The target is a tail fiber protein from Bacillota.

Target sequence: MQNVGEIKLFAYDDVPCGYLECRGQKLEIVKYPKLYMMIGSKYGDCDERHFYLPNLSAEVPTGMRYCIAYMGEVPRINDEGEEK

Starting antibody Fv, numbered sequentially along each chain: VH: DVQLQESGPSLVKPSQTLSLTCSVTGDSITNDEWSWIRKFPGNRLEYMGYVSSRGRTLYNPSLKSRISITRDTSKNQYYLDLNSVTTEDTATYYCANLNRDYWGQGTLVTVSA VL: DIVLTQSPATLSVTPGNSVSLSCRASQSVDENLHWYQQKSHESPRLLIKFASERVSGIPSRFSGSGSGTDFTLSINSVETEDFGMYFCQQGYLFPYTFGGGTKLEIK

Predicted complex (target, then binder):
């Protein structure tokens, strides 16, 4: 099972289950609550009901797509105690 | 080992605010989803909402403006406030983290005149 | 909200027999459906995540299947420690919701 918020490059035409193509789209928080928990408003402020994905469409090799996982395991985040 | 422990009153009068504390040991509440879930008489479970990184919250619309979930990361505690309670809010309240399968033991709160 | 309908409400079984518990969603939840066990006076415990992935430490007699709207929890050769309540939970659309539960009891 992939980790929520992982970005992968795919060489095939379809977007796999549990992923969204990273084209800067506006998403409803209630439809993607785990992804919202991970990335918040990092890619642009919106309103109390929405958030944005990163837009990576300009960086993609021909025929490929960057996609972000919205379903899967929630990764553990390193605590602030590791800043040193 | 991670432990979650609910604390607060077992009896609250109608129209008052139900306030509960979850004390977490063995893991930090700084990140992840830290939730409140309640179980009504008759075994119906309701996900109430969570608090997460940077204090971000998401609440069940059925509770609208009555619910507030807050945290104190220095105490490693998070809190439930449920305003304007009625007898329909009588339930066993759990603090939980569904991503990690952490659950407190649950605390019964009765709303009665 | 996504409604999860569990059936049967109560399932009486003799230890050693096998059972299947049903959970039906009011709309597709893909594989974002999880199964919990709750015994009397205990907190819920996760058995199966993402429809079919057994949690570490859960006995192999527990298995899950399904996707979309129809899901099944199977228990091969029920043991006396398995009696209690079983809930399905969807994580697909907020608010997350739980089924009404199936009570597994001794026949």
């Amino acid at each position: 099972m992939q980790n929520v918020g992982e970005i992968k490059l795919f060489a095939y035409d379809d977007v796999p289950c549990g992923y969204l193509e990273c084209r800067g789209q506006k998403l409803e928080i209630v439809k993607y609550p785990k992804l919202y928990m991970m990335i918040g408003s990092k890619y642009g402020d919106c309103d109390e009901r929405h958030f944005y994905l990163p837009n990576l469409s300009a960086e993609v090799p021909t025929g490929m797509r960057y996609c972000i996982a919205y379903m899967g395991e929630v990764p553990r985040i390193n605590d602030e105690g590791e800043e040193k | 080992d991670v432990q979650l422990q609910e604390s607060g009153p077992s009896l609250v009068k109608p129209s008052q605010t139900l306030s509960l504390t979850c004390s977490v040991t063995g893991d930090s509440i700084t990140n992840d989803e830290w939730s409140w879930i309640r179980k009504f008489p008759g075994n119906r479970l309701e996900y109430m909402g969570y608090v997460s990184s940077r204090g971000r919250t998401l609440y069940n619309p059925s509770l609208k403006s009555r619910i507030s979930i807050t945290r104190d990361t220095s105490k490693n505690q998070y809190y439930l406030d449920l305003n304007s309670v009625t007898t329909e809010d009588t339930a066993t309240y759990y603090c939980a983290n569904l991503n990690r399968d952490y659950w407190g033991q649950g605390t019964l709160v009765t709303v009665s005149a | 909200d996504i409604v999860l309908t569990q059936s049967p409400a109560t399932l009486s079984v003799t230890p050693g027999n096998s059972v299947s518990l049903s959970c039906r969603a009011s709309q597709s939840v893909d594989e974002n459906l999880h199964w919990y066990q709750q015994k009397s006076h205990e907190s819920p415990r996760l058995l199966i995540k993402f429809a079919s992935e057994r949690v570490s430490g859960i006995p192999s007699r527990f298995s899950g299947s399904g996707s979309g709207t129809d899901f099944t929890l199977s228990i091969n050769s029920v043991e006396t420690e398995d009696f209690g309540m079983y809930f399905c939970q969807q994580g697909y659309l907020f608010p997350y919701t739980f089924g009404g539960g199936t009570k597994l009891e001794i026949k």

Every structure and effect described here comes from computational prediction, and none has been measured.

## Candidate 1: VH N99L + VL D30N + VL F50Y

The VH N99L + VL D30N + VL F50Y variant is predicted to bind the target far worse than the starting design, our first baseline. In the baseline, VH Asn99 in CDR-H3 hydrogen-bonds to target Lys34 and rests against Val74. VL Phe50 in CDR-L2 lies against target Met1 and Gly72, while VL Asp30 in CDR-L1 only grazes target Tyr70.

A leucine side chain cannot form that hydrogen bond, tyrosine adds a hydroxyl to a packing ring, and asparagine removes a charge. The variant has no reliable modelled pose, so we cannot tell which change matters.

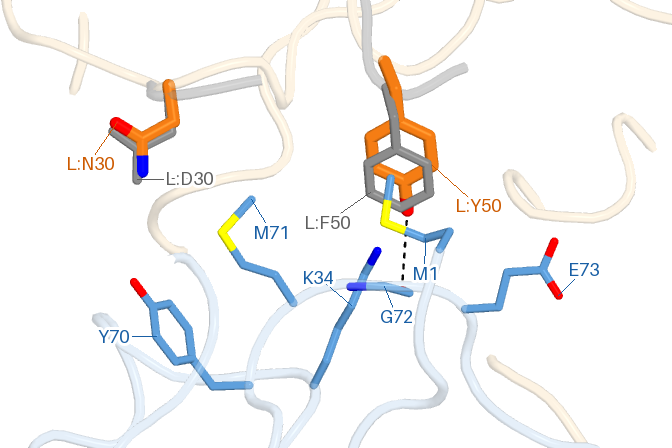
VL F50Y and D30N near target Met1, Tyr70, Met71 and Gly72, with old side chains in gray, new ones in orange and target residues in blue. Here and below, any dashes link polar atoms that lie close in one sampled model; the description keeps to bonds found in a majority of the models.

## Candidate 2: VH S53A

The VH S53A variant shows reduced predicted binding. Ser53 in CDR-H2 has no consistent target contact, whereas alanine sets its methyl group against target Ile77. Nearby, VH Asn31 trades its packing on Ile77 for a backbone hydrogen bond to the same residue.

However, VH Glu33 loses its salt bridge to target Lys34. A small nonpolar contact may be poor compensation for leaving those charges unpaired.

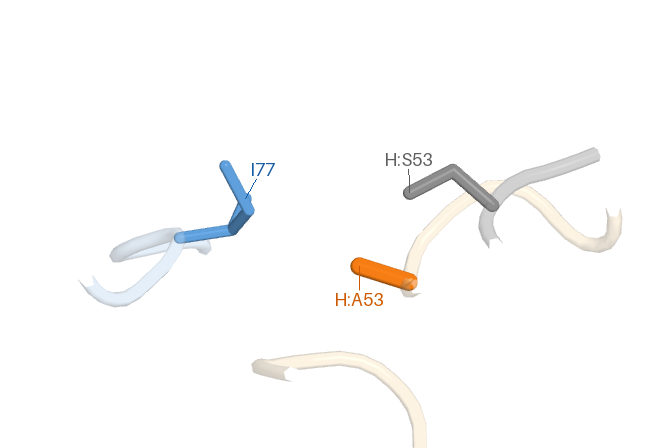
VH S53A beside target Ile77.

## Candidate 3: VH D27E + VL F50H + VL F94S

If VH D27E + VL F50H + VL F94S is made, the antibody is expected to bind much more weakly. VH Asp27 in CDR-H1 forms a salt bridge with target Arg76, and glutamate keeps the charge but lengthens its reach. Histidine puts a smaller, more polar ring where VL Phe50 meets target Met1 and Gly72. VL Phe94 in CDR-L3 covers target Val30 and Pro33 and shares a backbone hydrogen bond with Val30.

Serine could keep that backbone bond but offers little nonpolar surface. Losing both phenylalanines is a plausible cause, though no dependable pose emerges to support it.

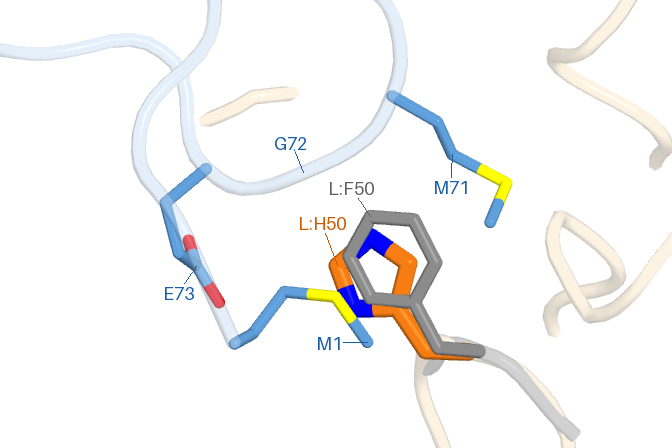
VL F50H, superimposed on the baseline pose, near target Met1, Met71, Gly72 and Glu73.

## Candidate 4: VL Y92M

VL Y92M is predicted to enhance affinity. Tyr92 in CDR-L3 only brushes target Lys31, and methionine makes similarly faint contact with Val30, Lys31 and Pro33. A flexible, nonpolar side chain may suit the edge of this helical patch, but such light contacts do not really explain the gain. Y92M is carried into the new baseline.

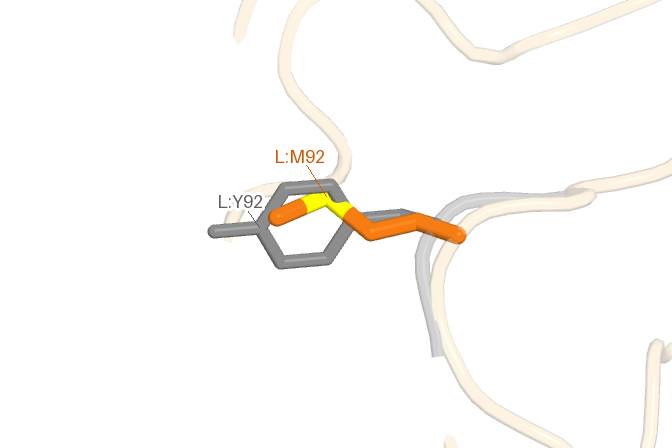
VL Y92M, with no target residue close enough to be drawn.

## Candidate 5: VH N31Y + VL F50L + VL Y96F

The VH N31Y + VL F50L + VL Y96F variant binds far worse in the prediction. VH Asn31 in CDR-H1 touches target Ile77, while the larger tyrosine spreads over Arg76, Ile77, Asn78 and Lys84 and hydrogen-bonds to Asn78. Leucine at VL 50 loses the contacts with target Met1 and Gly72. Phenylalanine at VL 96 in CDR-L3 keeps tyrosine's contact with target Pro33.

The whole pose shifts. VH Asp27 gains a salt bridge to target Lys84, and VH Thr30 engages Asp79. On the target's helix, however, VH Glu33 and Asn99 lose their bonds to Lys34, and VH Arg56 leaves Tyr36. New contacts with the target's C-terminal stretch appear to be a poor trade for these, although no single mutation can be blamed.

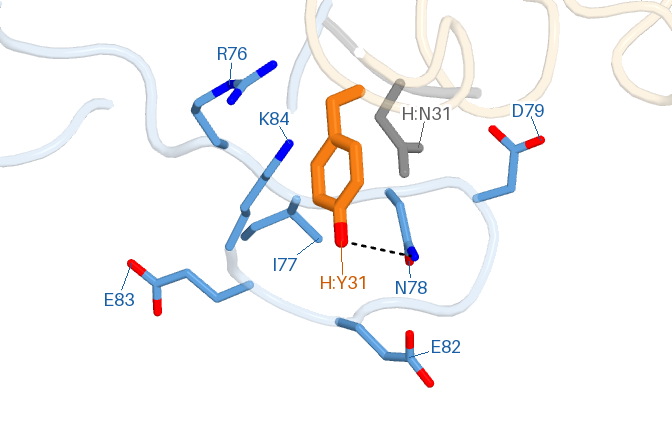
VH N31Y beside target Arg76, Ile77, Asn78 and Lys84.

## Candidate 6: VH R56Y

The VH R56Y variant shows sharply reduced predicted binding. Arg56 in CDR-H2 lies along target Tyr36 and Gly40 and hydrogen-bonds to the backbone of Met37. Tyrosine preserves the packing but not the bond.

Elsewhere, VH Asp32 pairs with target Arg76, VH Tyr50 bonds to the Pro33 backbone, and VH Ser52 meets Met37. Yet the salt bridge between VH Glu33 and target Lys34 breaks, as in candidate 2. The two lost polar interactions may outweigh the additions.

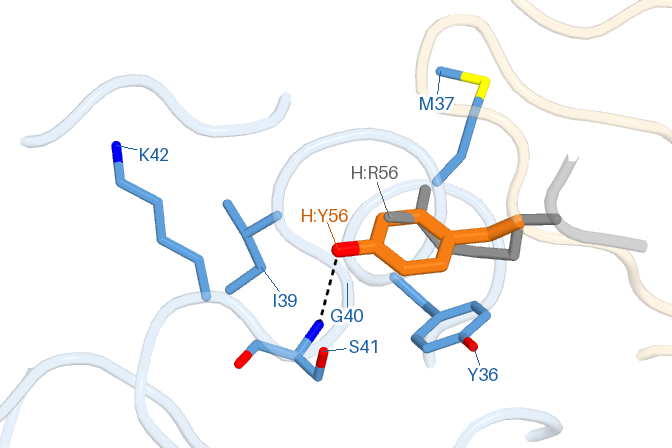
VH R56Y near target Tyr36, Met37 and Gly40.

## Candidate 7: VH E33H + S53A + R56Y

If VH E33H + S53A + R56Y is made, the antibody is expected to bind better. Histidine at position 33 in CDR-H1 keeps glutamate's contact with target Met37 but gives up Lys34. VH Ala53 meets target Ile77, and VH Tyr56 covers Tyr36, Gly40 and Ser41, without arginine's bond to Met37.

VH Tyr50 now hydrogen-bonds to the backbones of target Pro33 and Met37, and VH Asn31 to that of Ile77. An unfavorable approach between VH Arg100 and target Arg76, both positive, is relieved. VH Asn99 loses its bond to target Lys34, and VL Asn32 leaves Met71.

S53A and R56Y each fare worse alone, and each breaks the Glu33 salt bridge. Perhaps a largely neutral histidine tolerates the rearranged interface better than a stranded carboxylate does. E33H is not tested alone, so the credit belongs to the combination, and all three mutations join the baseline.

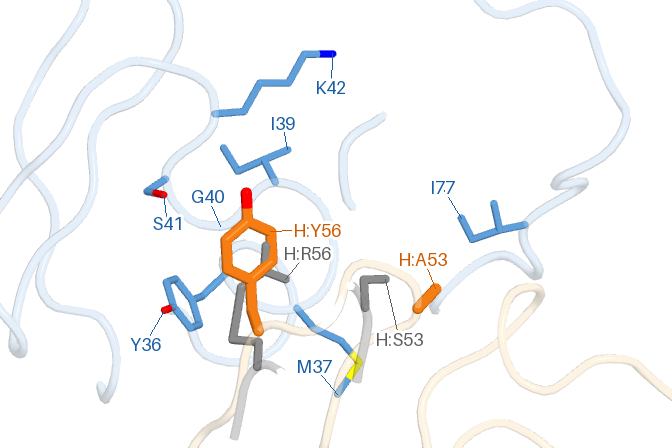
VH R56Y and S53A with target Tyr36, Gly40, Ser41 and Ile77.

## Candidate 8: VL D30F

VL D30F is predicted to reduce affinity greatly. VL Asp30 now makes only glancing contact with target Met71. An aromatic ring might seem a good partner for methionine, but the variant yields no trustworthy pose. The bulk may crowd the interface or disturb CDR-L1; the contacts do not settle it.

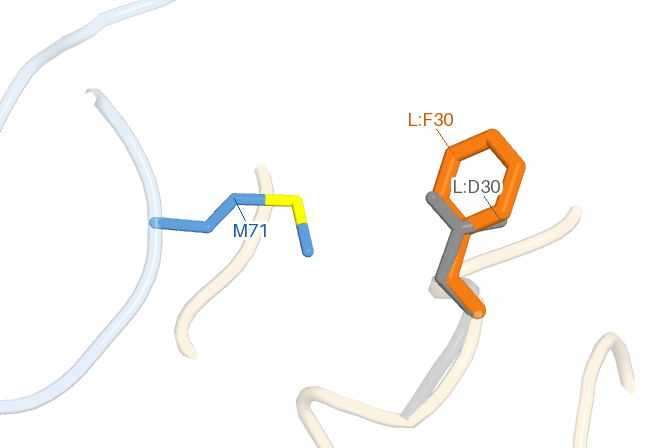
VL D30F, overlaid on the baseline pose, beside target Met71.

## Candidate 9: VH Y56N

The VH Y56N variant is predicted to bind the target worse. Asparagine still touches target Tyr36 and adds a hydrogen bond to its backbone, but it no longer covers Gly40 and Ser41. VH Leu58 also loses contact with target Pro33. One hydrogen bond apparently cannot replace a broad ring lying across the end of the helix.

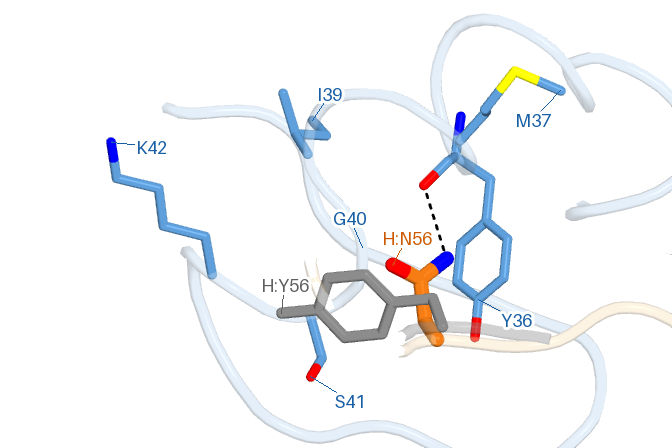
VH Y56N near target Tyr36, Gly40 and Ser41.

## Candidate 10: VH T30H + S52W + R100M

The VH T30H + S52W + R100M variant shows a large drop in predicted binding. In the baseline, VH Thr30 hydrogen-bonds to target Asp79, and VH Ser52 in CDR-H2 sits against Met37. VH Arg100 in CDR-H3 bonds to the backbones of target Val74 and Pro75 and rests on Arg76.

Methionine lacks arginine's hydrogen-bond donors, tryptophan needs much more room than serine, and histidine changes the geometry offered to Asp79. Any of these could contribute, and no convincing pose is found to distinguish them.

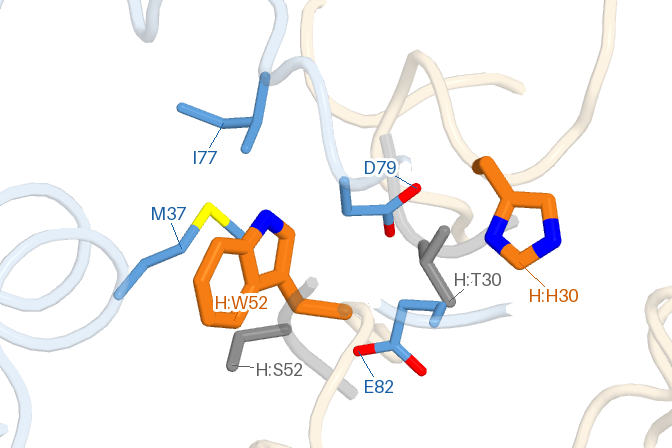
VH T30H and S52W near target Met37, Ile77 and Asp79.

## Candidate 11: VH Y56F

If VH Y56F is made, binding is expected to weaken. Phenylalanine keeps target Tyr36 and Gly40 and adds Met37 and Ile39, but loses Ser41. VH Ser52 loses its contact with target Met37, and VH Leu58 its contact with Pro33, while framework VH Lys64 gains a salt bridge to target Glu48.

Only a hydroxyl separates the two side chains. Together with candidate 9, this suggests that the current baseline benefits from both the ring and its polar tip, which may orient it toward Ser41.

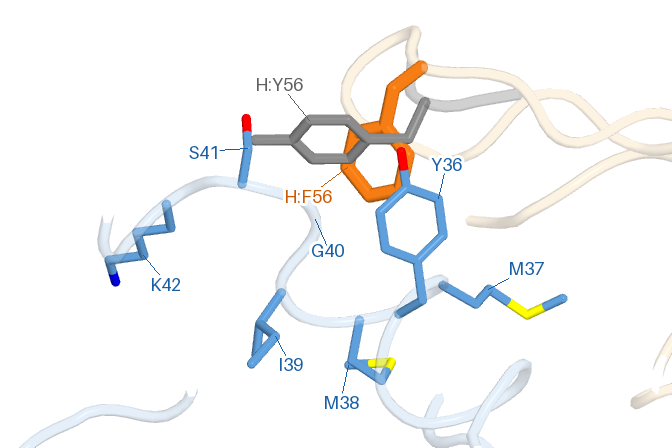
VH Y56F among target Tyr36, Met37, Ile39, Gly40 and Ser41.

## Candidate 12: VL Y96F

VL Y96F is predicted to enhance affinity. Tyr96 rests on target Pro33, and phenylalanine keeps that contact while adding Lys34. This hydroxyl makes no hydrogen bond to the target, so removing it may let the ring settle against the proline and the lysine's hydrocarbon stem.

The same mutation is part of candidate 5, on an earlier baseline, which shows how a losing combination can contain a change worth testing alone. Y96F is carried forward.

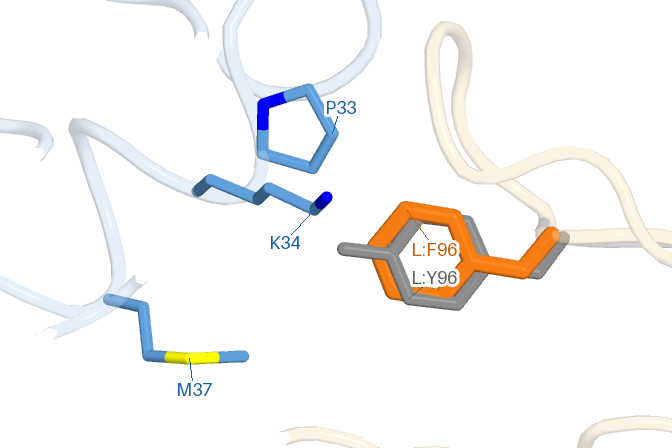
VL Y96F beside target Pro33, Lys34 and Met37.

## Candidate 13: VH R54D + VL L93K + VL F94L

The VH R54D + VL L93K + VL F94L variant is modelled to bind far worse. VH Arg54 in CDR-H2 forms a salt bridge with target Asp79, so aspartate would swap attraction for repulsion. VL Leu93 in CDR-L3 lies against target Lys31, where lysine would bring two positive charges together. Leucine at VL 94 offers target Val30 and Pro33 less surface than phenylalanine. These explanations rest on the baseline contacts, since the variant's own pose is uncertain.

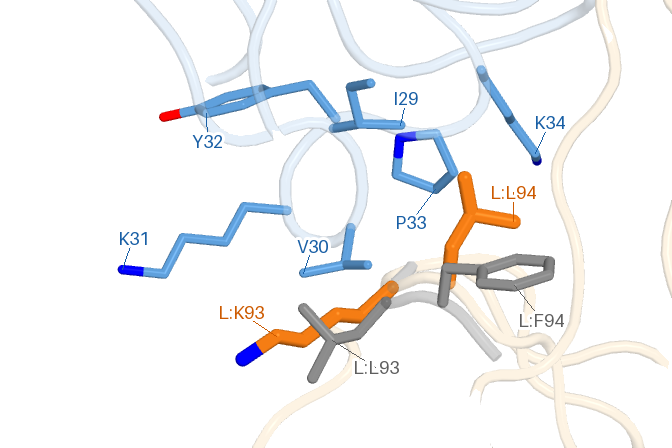
VL F94L and L93K, placed on the baseline pose, near target Val30, Lys31 and Pro33.

## Candidate 14: VH N31S

The VH N31S variant shows essentially unchanged predicted binding. VH Asn31 now lies against target Arg76 and Ile77 and hydrogen-bonds to the backbones of Ile77 and Asp79. Serine gives up the packing but keeps the backbone bond to Ile77, adds a second bond there through its hydroxyl, and bonds to Asp79. VH Ser28 also gains a bond to target Asp79. The gains and losses seem to balance, and the baseline keeps asparagine.

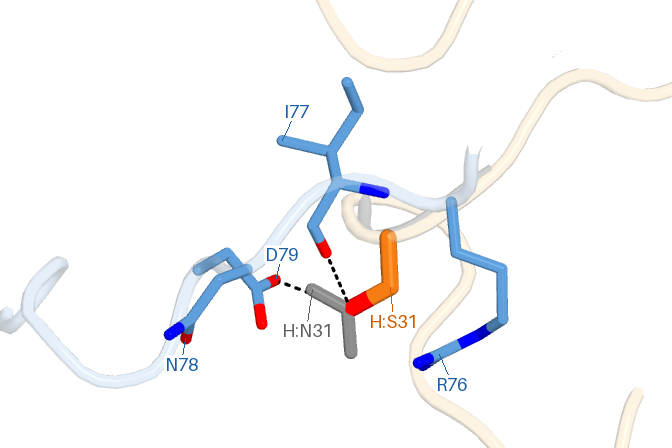
VH N31S beside target Arg76, Ile77, Asn78 and Asp79.

## Candidate 15: VH R54M + VH N99H + VL F50P

If VH R54M + VH N99H + VL F50P is made, the antibody is expected to bind far worse. Methionine at VH 54 loses the salt bridge to target Asp79 and merely skims Met38. VL Phe50 covers target Met1, Gly72 and Glu73, whereas proline hardly reaches Met1.

Histidine at VH 99 extends asparagine's Val74 contact to target Lys34 and Met37, and VL Glu53 is no longer close to the like-charged target Glu73. These gains probably cannot offset the lost salt bridge and ring, though the three effects are not separable.

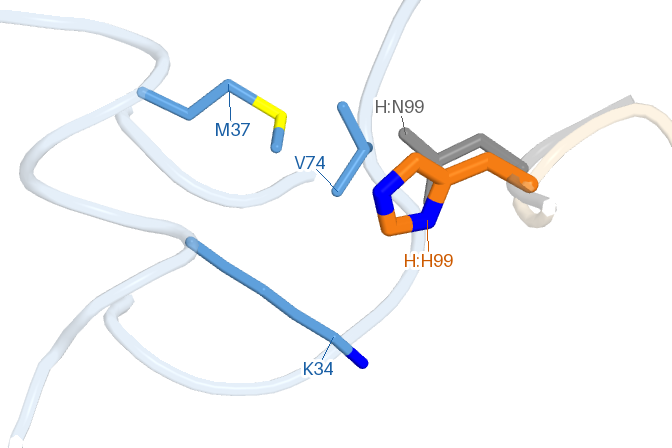
VH N99H near target Lys34, Met37 and Val74.

## The resulting design

The best design is candidate 12, which carries VH E33H + S53A + R56Y and VL Y92M + Y96F. Its modelled interface is confident, and it is predicted to bind far better than the starting antibody.

Final sequence: VH: DVQLQESGPSLVKPSQTLSLTCSVTGDSITNDHWSWIRKFPGNRLEYMGYVSARGYTLYNPSLKSRISITRDTSKNQYYLDLNSVTTEDTATYYCANLNRDYWGQGTLVTVSA VL: DIVLTQSPATLSVTPGNSVSLSCRASQSVDENLHWYQQKSHESPRLLIKFASERVSGIPSRFSGSGSGTDFTLSINSVETEDFGMYFCQQGMLFPFTFGGGTKLEIK

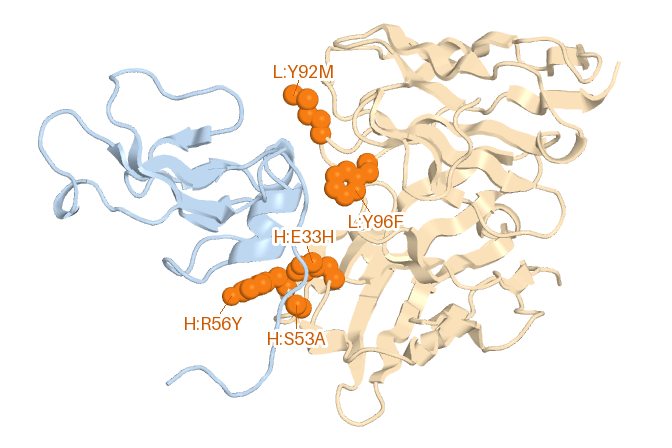
The whole final complex, with the target in pale blue, the antibody in pale orange and the side chains that differ from the start as orange spheres.

## What the predictions favor

On the target's helical stretch from Ile29 to Ile39, the predictions favor nonpolar and aromatic cover. VL Leu93, Phe94 and Phe96 and VH Leu58 share Ile29, Val30, Lys31, Pro33 and Lys34. VH His33, Tyr50 and Ser52 meet Met37, with Tyr50 also bonding to the helix backbone.

Hydroxyls need to be judged site by site. Phenylalanine is preferred at VL 96, while VH 56 prefers tyrosine to phenylalanine or asparagine, and in the final model it bonds to the backbone of target Ser41. Tyr56 and Ala53 are favored only as a set with VH His33. Methionine is preferred to tyrosine at VL 92, for unclear reasons.

Along the target's loop from Met71 to Asp79, the favored design supplies complementary charges and hydrogen bonds. VL Lys49 pairs with Glu73, VH Asp27 with Arg76 and VH Arg54 with Asp79. VH Arg100 bonds to the loop's backbone, and a small polar residue, asparagine or serine, suits VH 31.

The predictions argue against phenylalanine at VL 30. Every candidate that replaces VL Phe50, which covers target Met1, Gly72 and Glu73, fares far worse, as do those replacing VL Phe94, VH Arg54 or VH Arg100. None of these four is changed alone, so keeping them is a precaution, as is avoiding new like-charge pairs near target Lys31 and Asp79.